# A nanobody against the bacterial toxin RelE

The surface that this nanobody covered on the addiction module toxin RelE had two parts: a helix bearing both polar and hydrophobic side chains, and a neighboring strand with an accessible backbone edge.

Target sequence: MPTSYKFLITKRAKQDLDKLPVTIRKRIRDKLQFFIANDEPLHFAEKLKERKEGDYRFRIGAYRIVVIVEEKIIYIVRVQHRREVYRK

Starting nanobody: QVQLVESGGGLVQAGGSLRLSCGASGTAVSDIFVGWYRQASGKQRELVASISASGNTNYADSVKGRFTISRDNAKNTVYLQMNSLKPEDTAVYYCKALKWEYLELDDYWGQGTQVTVSS

Backbone model:
């Protein structure tokens, strides 16, 4: 039973990441490690009011990392460039 | 399986120096994030320094300018050089590794090493 938060990348988010240059993927993965290394990783995230796509969103450079949180597991569900604004 | 073993702790006078080592097995240190944490008696564990797989470092404000984290890939070891030590640096120091296992970010802890700084 985890006593701290844990990141888990969903298949959909993996597809998003695979489209990115290797350097950007590494930067995103490195920053996620830094967030989880801290006591309160969700402090780095914005809580989303419209729950269509997720619970929280991290900002890493020009990219937005949308997550759903269940207990202590933070599921990364999308990785989107900030210019990709979709209203669904 | 990733395993971490800390060493280098001990008793030192205020103003002195120590170097802690975090020896890794089961992974290359160039593939992982490593953080040094400390826990003083009766307090919460705090992150004091970290080094990413890419080599980027970060420090807590309380140790900036005094502590340096570094990595030796050939020895598969991460170091914490602690200079200008103060009594408030007294704690058990732990290393933690974070490694992406495919889509899951896993963590691994060492056993800890005691650092005691006398006034």
């Amino acid at each position: 039973m985890p006593t701290s938060y844990k990141f888990l990348i969903t298949k959909r988010a993996k597809q998003d990441l695979d489209k990115l240059p290797v350097t950007i993927r590494k930067r995103i993965r490195d920053k996620l490690q830094f967030f989880i290394a801290n006591d309160e990783p969700l402090h780095f995230a914005e809580k989303l009011k419209e729950r269509k796509e997720g619970d929280y969103r991290f900002r890493i450079g020009a990219y937005r990392i949308v997550v759903i949180v269940e207990e202590k597991i933070i599921y990364i569900v999308r990785v989107q460039h900030r210019r990709e604004v979709y209203r669904k | 399986q990733v395993q971490l073993v800390e060493s280098g702790g001990g008793l030192v006078q205020a103003g002195g120096s120590l170097r802690l080592s975090c020896g890794a097995s089961g992974t290359a240190v160039s593939d992982i994030f490593v953080g040094w944490y400390r826990q003083a008696s009766g307090k919460q564990r705090e992150l004091v320094a970290s080094i990413s797989a890419s080599g980027n470092t970060n420090y807590a404000d309380s140790v900036k300018g005094r502590f340096t984290i570094s990595r030796d890939n050939a020895k598969n070891t991460v170091y914490l050089q602690m200079n200008s030590l103060k009594p408030e640096d007294t704690a058990v120091y732990y290393c933690k590794a974070l490694k992406w296992e495919y889509l899951e970010l896993d963590d691994y802890w060492g056993q800890g090493t005691q650092v005691t700084v006398s006034s």

All structures and outcomes here were computed predictions, and binding was never measured. Residues are numbered sequentially along each chain, not by an antibody scheme.

In the starting design, binder F33, N58, L98 and W100 lay against the target helix, while binder L103 and L105 paired with the strand. Each design was compared with the baseline, the best design up to that point.

## N58K and K96L

N58K with K96L was predicted to be highly detrimental to binding. In CDR2, N58 had rested on target F34, while K96 in CDR3 had grazed target I36 and A37. The variant could not be placed reliably, leaving the cause unresolved.

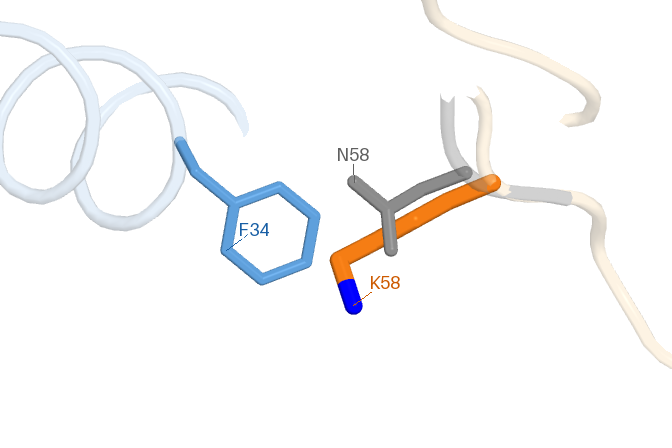
N58K beside target F34, with the old side chain gray, the new one orange and the target blue. Here and below, any dashes link polar atoms that lie close in one sampled model; the discussion ignores those that don't recur across predictions.

## S50D and S52A

With these CDR2 substitutions, predicted binding moved sharply downward. Position 50 lost its light touch on target F34, and position 52 made no steady contact before or after. Binder S54 lost its hydrogen bond to target D30, and binder N58 left target F34. A carboxylate near that aromatic ring may have displaced the loop.

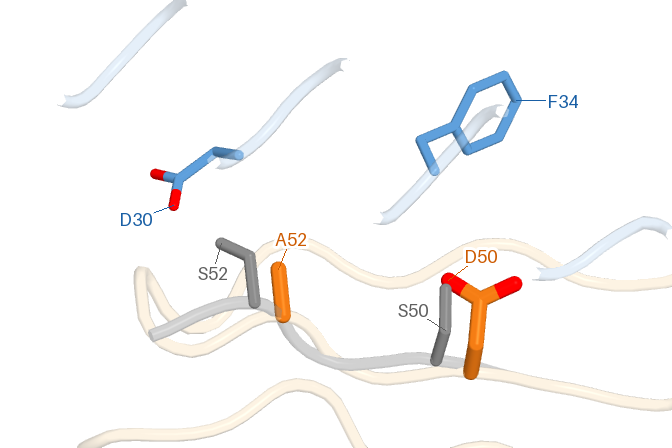
S50D and S52A with target D30 and F34.

## F33M and L98F

When F33M and L98F were modeled, the complex was greatly destabilized. Binder F33 in CDR1 had covered target Q33, F34 and A37, and binder L98 in CDR3 had met target Q33, I36 and A37. No dependable arrangement emerged, perhaps because this patch required shape as well as hydrophobicity.

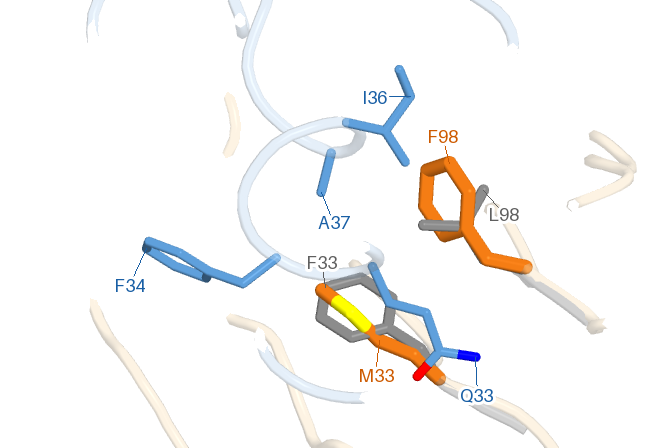
L98F and F33M with target Q33, F34, I36 and A37.

## S50D and L98W

Where S50D and L98W were made, predicted affinity fell steeply, and the binder's position became uncertain. Tryptophan may have been too bulky for leucine's place on the helix, but S50D, near target F34, had already appeared in an unfavorable pair.

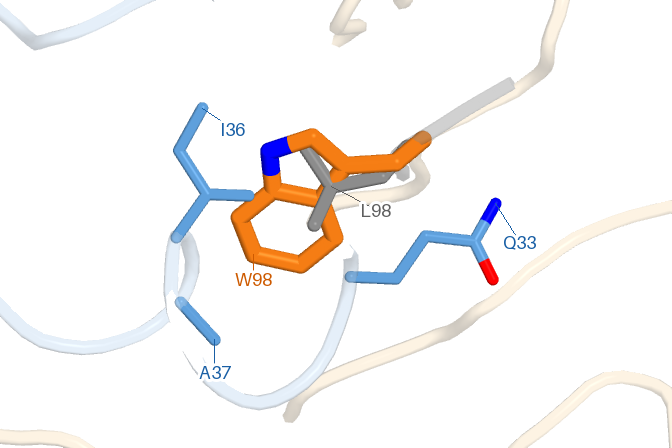
L98W with target Q33, I36 and A37.

## L103I and D107Y

These CDR3 substitutions badly hurt predicted binding. L103 had made a backbone hydrogen bond with target I9 and leaned on target I9 and K14, whereas D107 had only brushed target S4. The new contacts were indeterminate, although isoleucine's branching near the backbone could have disturbed the fit.

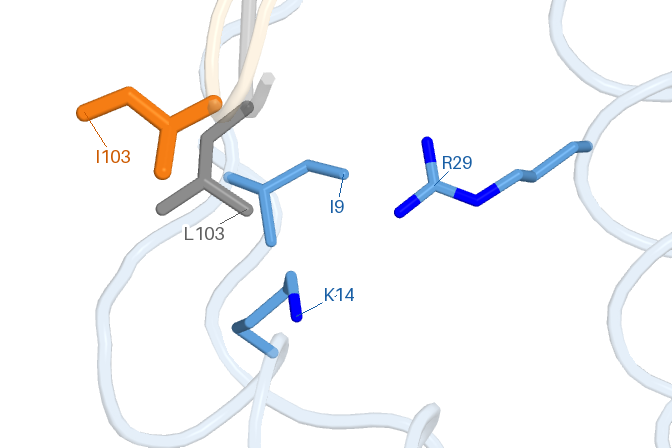
L103I with target I9, K14 and R29.

## F33H and S54T

F33H with S54T was expected to be strongly detrimental to binding, and gave no trustworthy complex. Histidine made the ring facing target F34 and A37 more polar, while threonine added a methyl beside the hydroxyl that had bonded to target D30. Either could have been responsible.

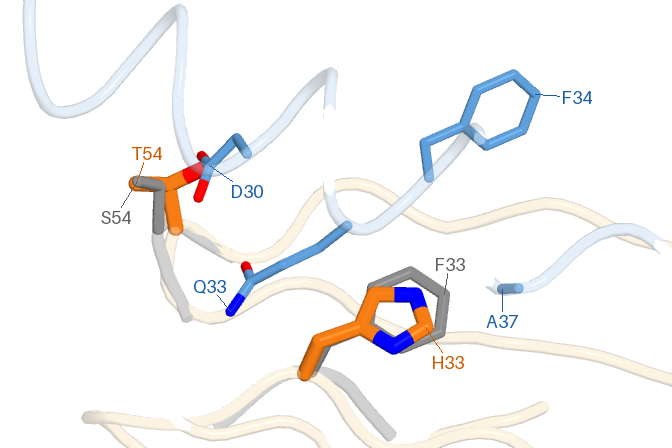
F33H and S54T with target D30, Q33, F34 and A37.

## F33N and L103I

For F33N with L103I, the computed direction of binding was steeply downward, with no settled placement. The pair removed an aromatic ring from the helix contact and reshaped the side chain against target I9, plausibly weakening both parts of the interface.

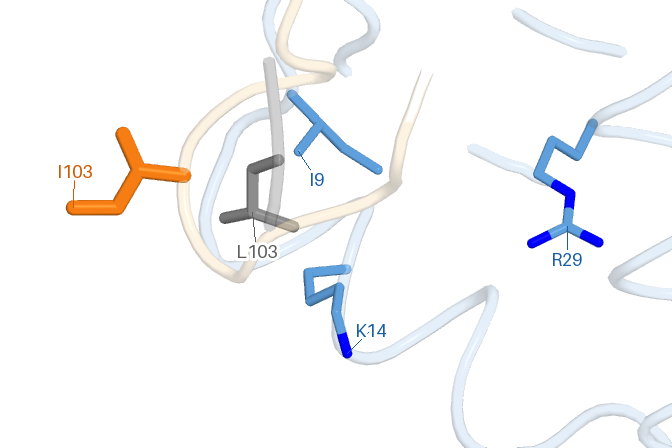
L103I with target I9, K14 and R29.

## N58H and Y102G

Modeling N58H and Y102G stabilized the complex, and this design became the baseline. Histidine kept the contact with target F34. In CDR3, Y102 had lain against target K14, whereas G102 hydrogen-bonded through its backbone to target R29. Binder S54 also gained a bond to target K26. Glycine's flexibility may have let the loop settle, though neither substitution was tested alone.

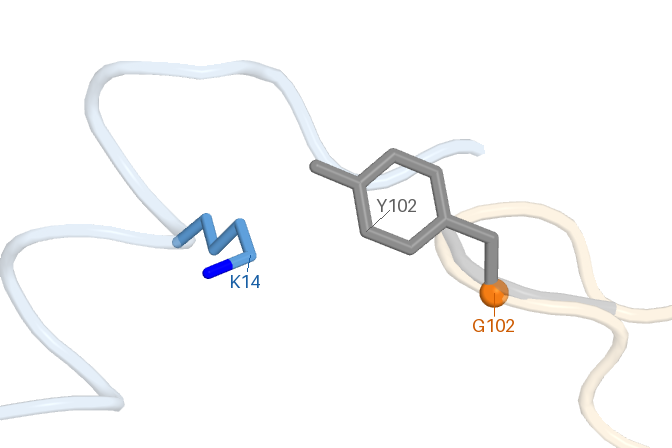
Y102G with target K14.

## K99D and L103V

With K99D and L103V in CDR3, predicted affinity dropped far, and the interface could not be defined. K99D reversed a charge at the fringe of target Q33. Valine shortened the side chain facing target I9 and K14 and, like isoleucine, introduced beta branching, a possible shared liability.

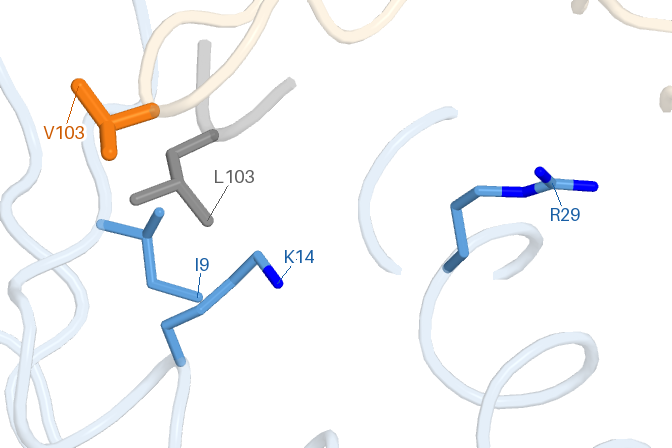
L103V with target I9, K14 and R29.

## S50Y and L105F

The S50Y and L105F pair severely hurt modeled binding. L105 in CDR3 had paired with the backbone of target F7 and nestled among target F7, Q33 and I36. A large ring there, or beside target F34 at binder position 50, may have caused crowding, but no reliable structure showed it.

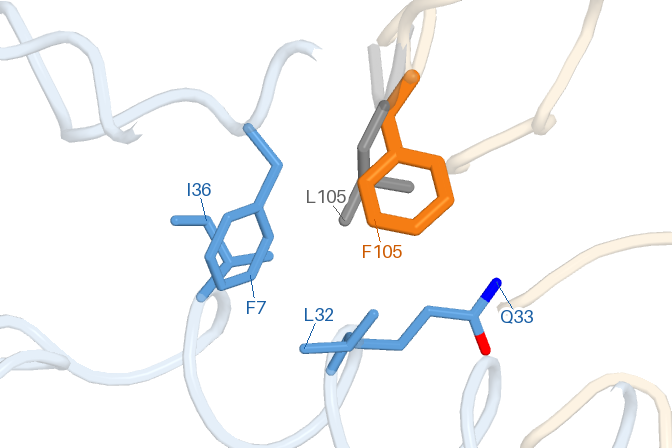
L105F with target F7, L32, Q33 and I36.

## A28L and H58N

A28L with H58N was predicted to be about neutral for binding and was not kept. Position 28 in CDR1 made no lasting contact in either form, and asparagine lay on target F34 as histidine had. This reversion suggested that Y102G had supplied the earlier gain.

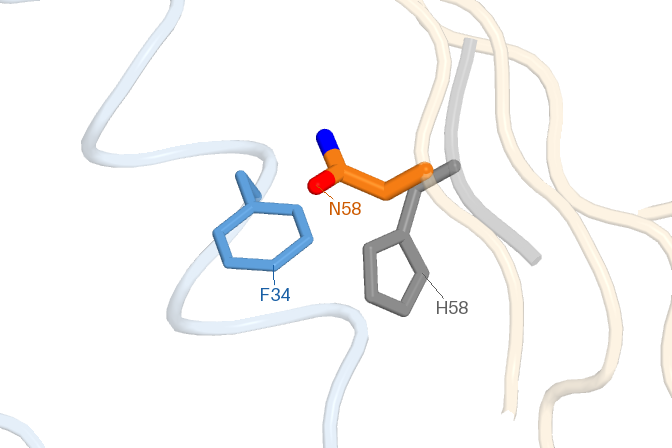
H58N with target F34.

## F33Y and D106T

Predicted binding turned sharply downward with F33Y and D106T. Tyrosine retained phenylalanine's helix contacts, but threonine gave up a CDR3 salt bridge to target K6. Binder L47, G102 and E104 also lost contacts with target A37, R29 and K6, respectively, suggesting a wider shift.

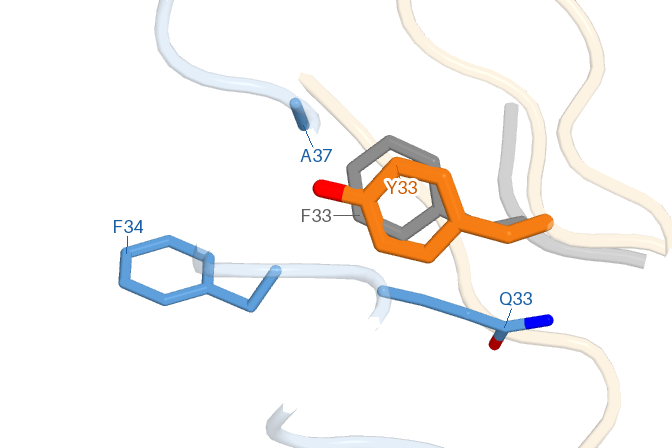
F33Y with target Q33, F34 and A37.

## S50V and L105A

When S50V and L105A were modeled, the complex was much less stable. Valine only skimmed target F34 and A37. Alanine kept the backbone bond to target F7 but lost leucine's side-chain packing, probably leaving a gap. Binder W100 reached target F7, while binder S54 and L98 lost target K26 and A37, respectively.

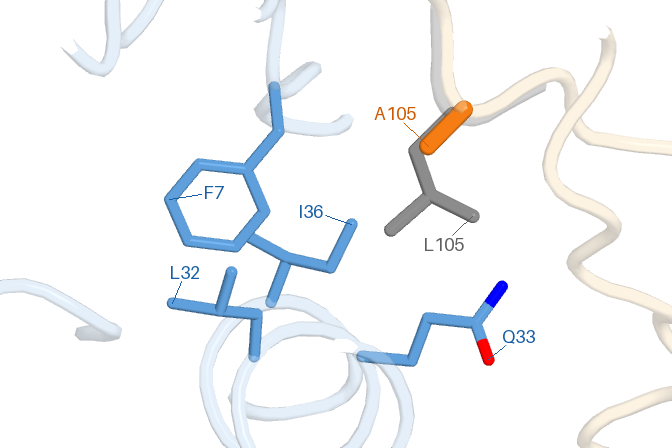
L105A with target F7, L32, Q33 and I36.

## H58D and D107S

Where H58D and D107S were made, predicted affinity was roughly preserved, and the baseline stood. Aspartate still rested on target F34. Losing the faint contact of binder D107 with target S4, and the bond from binder S54 to target K26, apparently cost little.

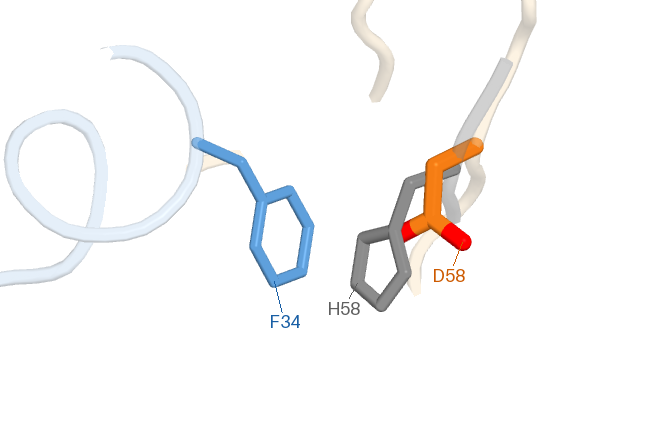
H58D with target F34.

## S30T and D106N

S30T with D106N helped predicted binding, and both were carried forward. Position 30 in CDR1 had no steady contact either way. N106 replaced the salt bridge to target K6 with a hydrogen bond, while binder L47 left target A37 and binder G102 lost its bond to target R29. These contacts did not explain the gain.

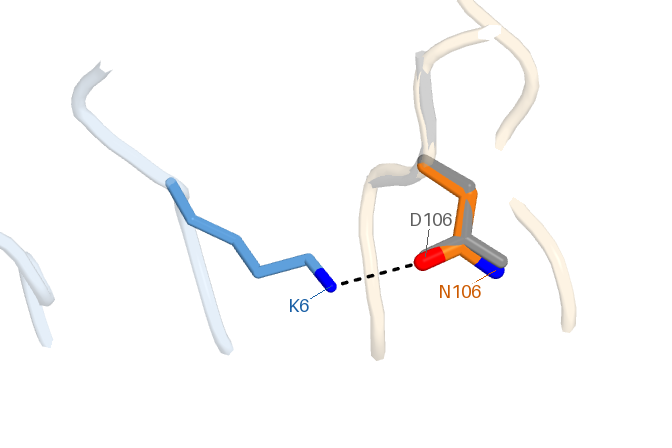
D106N with target K6.

## F33Y and S54R

F33Y with S54R was computed to be very detrimental to binding. Tyrosine again kept the helix contacts, and binder G102 regained its bond to target R29. Arginine formed a salt bridge with target D30, serine's former partner, but approached the like-charged target R27. That repulsion, or a cost of burying tyrosine's hydroxyl, may have outweighed the new bonds.

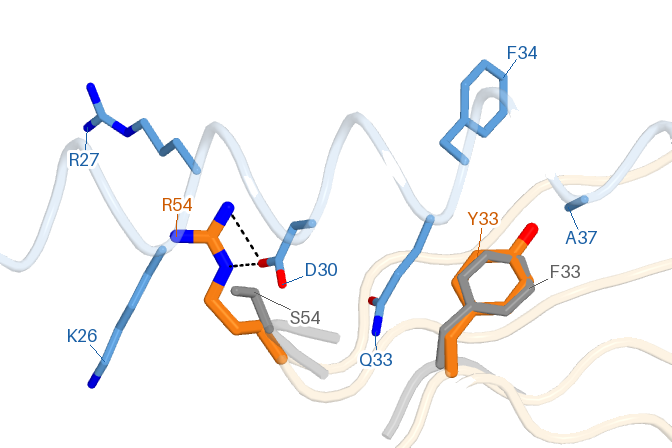
F33Y and S54R with target K26, R27, D30, Q33, F34 and A37.

## L98R and G102A

L98R with G102A sent expected binding far downward, leaving no credible placement. Arginine brought charge to a position facing the nonpolar target I36 and A37, and alanine may have restricted the loop near target R29.

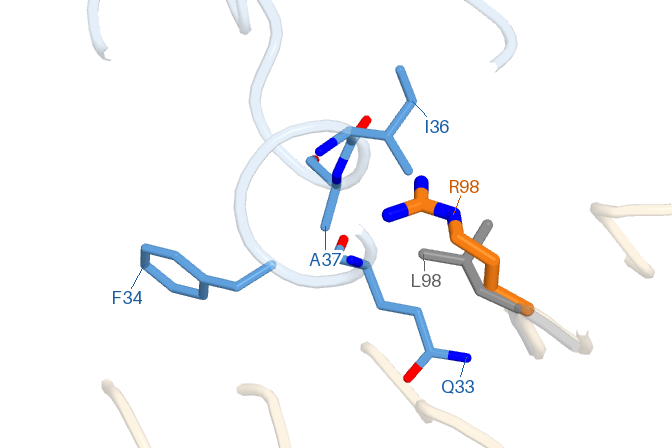
L98R laid onto the earlier design's pose, with target Q33, F34, I36 and A37.

## G55L and L105D

The modeled complex was about as stable with G55L and L105D, so the baseline remained. Position 55 in CDR2 stayed without a steady partner. D105 kept the backbone bond to target F7, gave up packing on target F7 and I36, and both touched and hydrogen-bonded to target Q33. Binder L98 lost target A37, but binder L47, S52 and W100 gained target A37, D30 and F7, respectively. These additions may have compensated for the missing leucine.

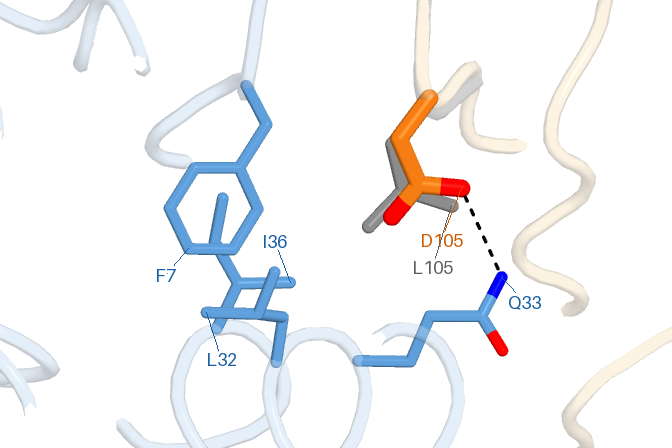
L105D with target F7, L32, Q33 and I36.

## The final design: S30T, N58H, Y102G and D106N

The best design carried these four substitutions and was predicted to bind far better than the start, with a confidently modeled interface.

Final sequence: QVQLVESGGGLVQAGGSLRLSCGASGTAVTDIFVGWYRQASGKQRELVASISASGNTHYADSVKGRFTISRDNAKNTVYLQMNSLKPEDTAVYYCKALKWEGLELNDYWGQGTQVTVSS

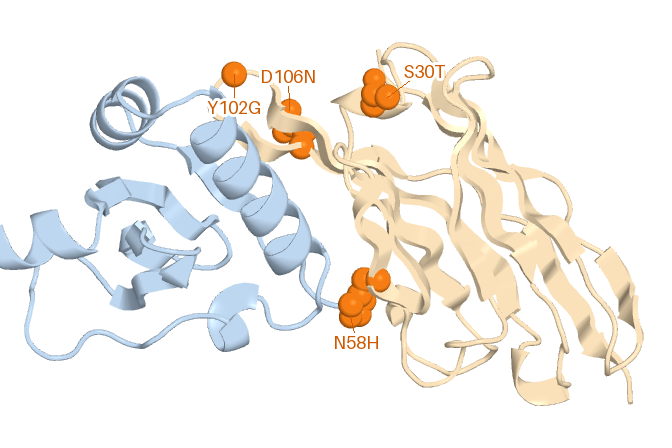
The final complex, with the target pale blue, the binder pale orange and the substituted side chains as orange spheres.

## What RelE wanted from a binder

Against the target helix, the predictions favored phenylalanine at binder position 33 and leucine at 98, with a small hydrogen-bonding serine at 54 facing target D30. Binder W100, spanning helix and strand, and framework Y37, bonded to the backbone of target A37, were never varied.

Along the strand, they favored backbone pairing through binder L103 and L105, with E104 and a neutral N106 meeting target K6, and glycine at 102. Binder position 58 accepted asparagine, histidine or aspartate, and 105 tolerated an aspartate that bonded to target Q33.

The predictions disfavored designs that replaced binder F33, S50, S54 or L98, put beta-branched residues at 103, or placed alanine or phenylalanine at 105. Because substitutions always came in pairs, each of these preferences remained an inference.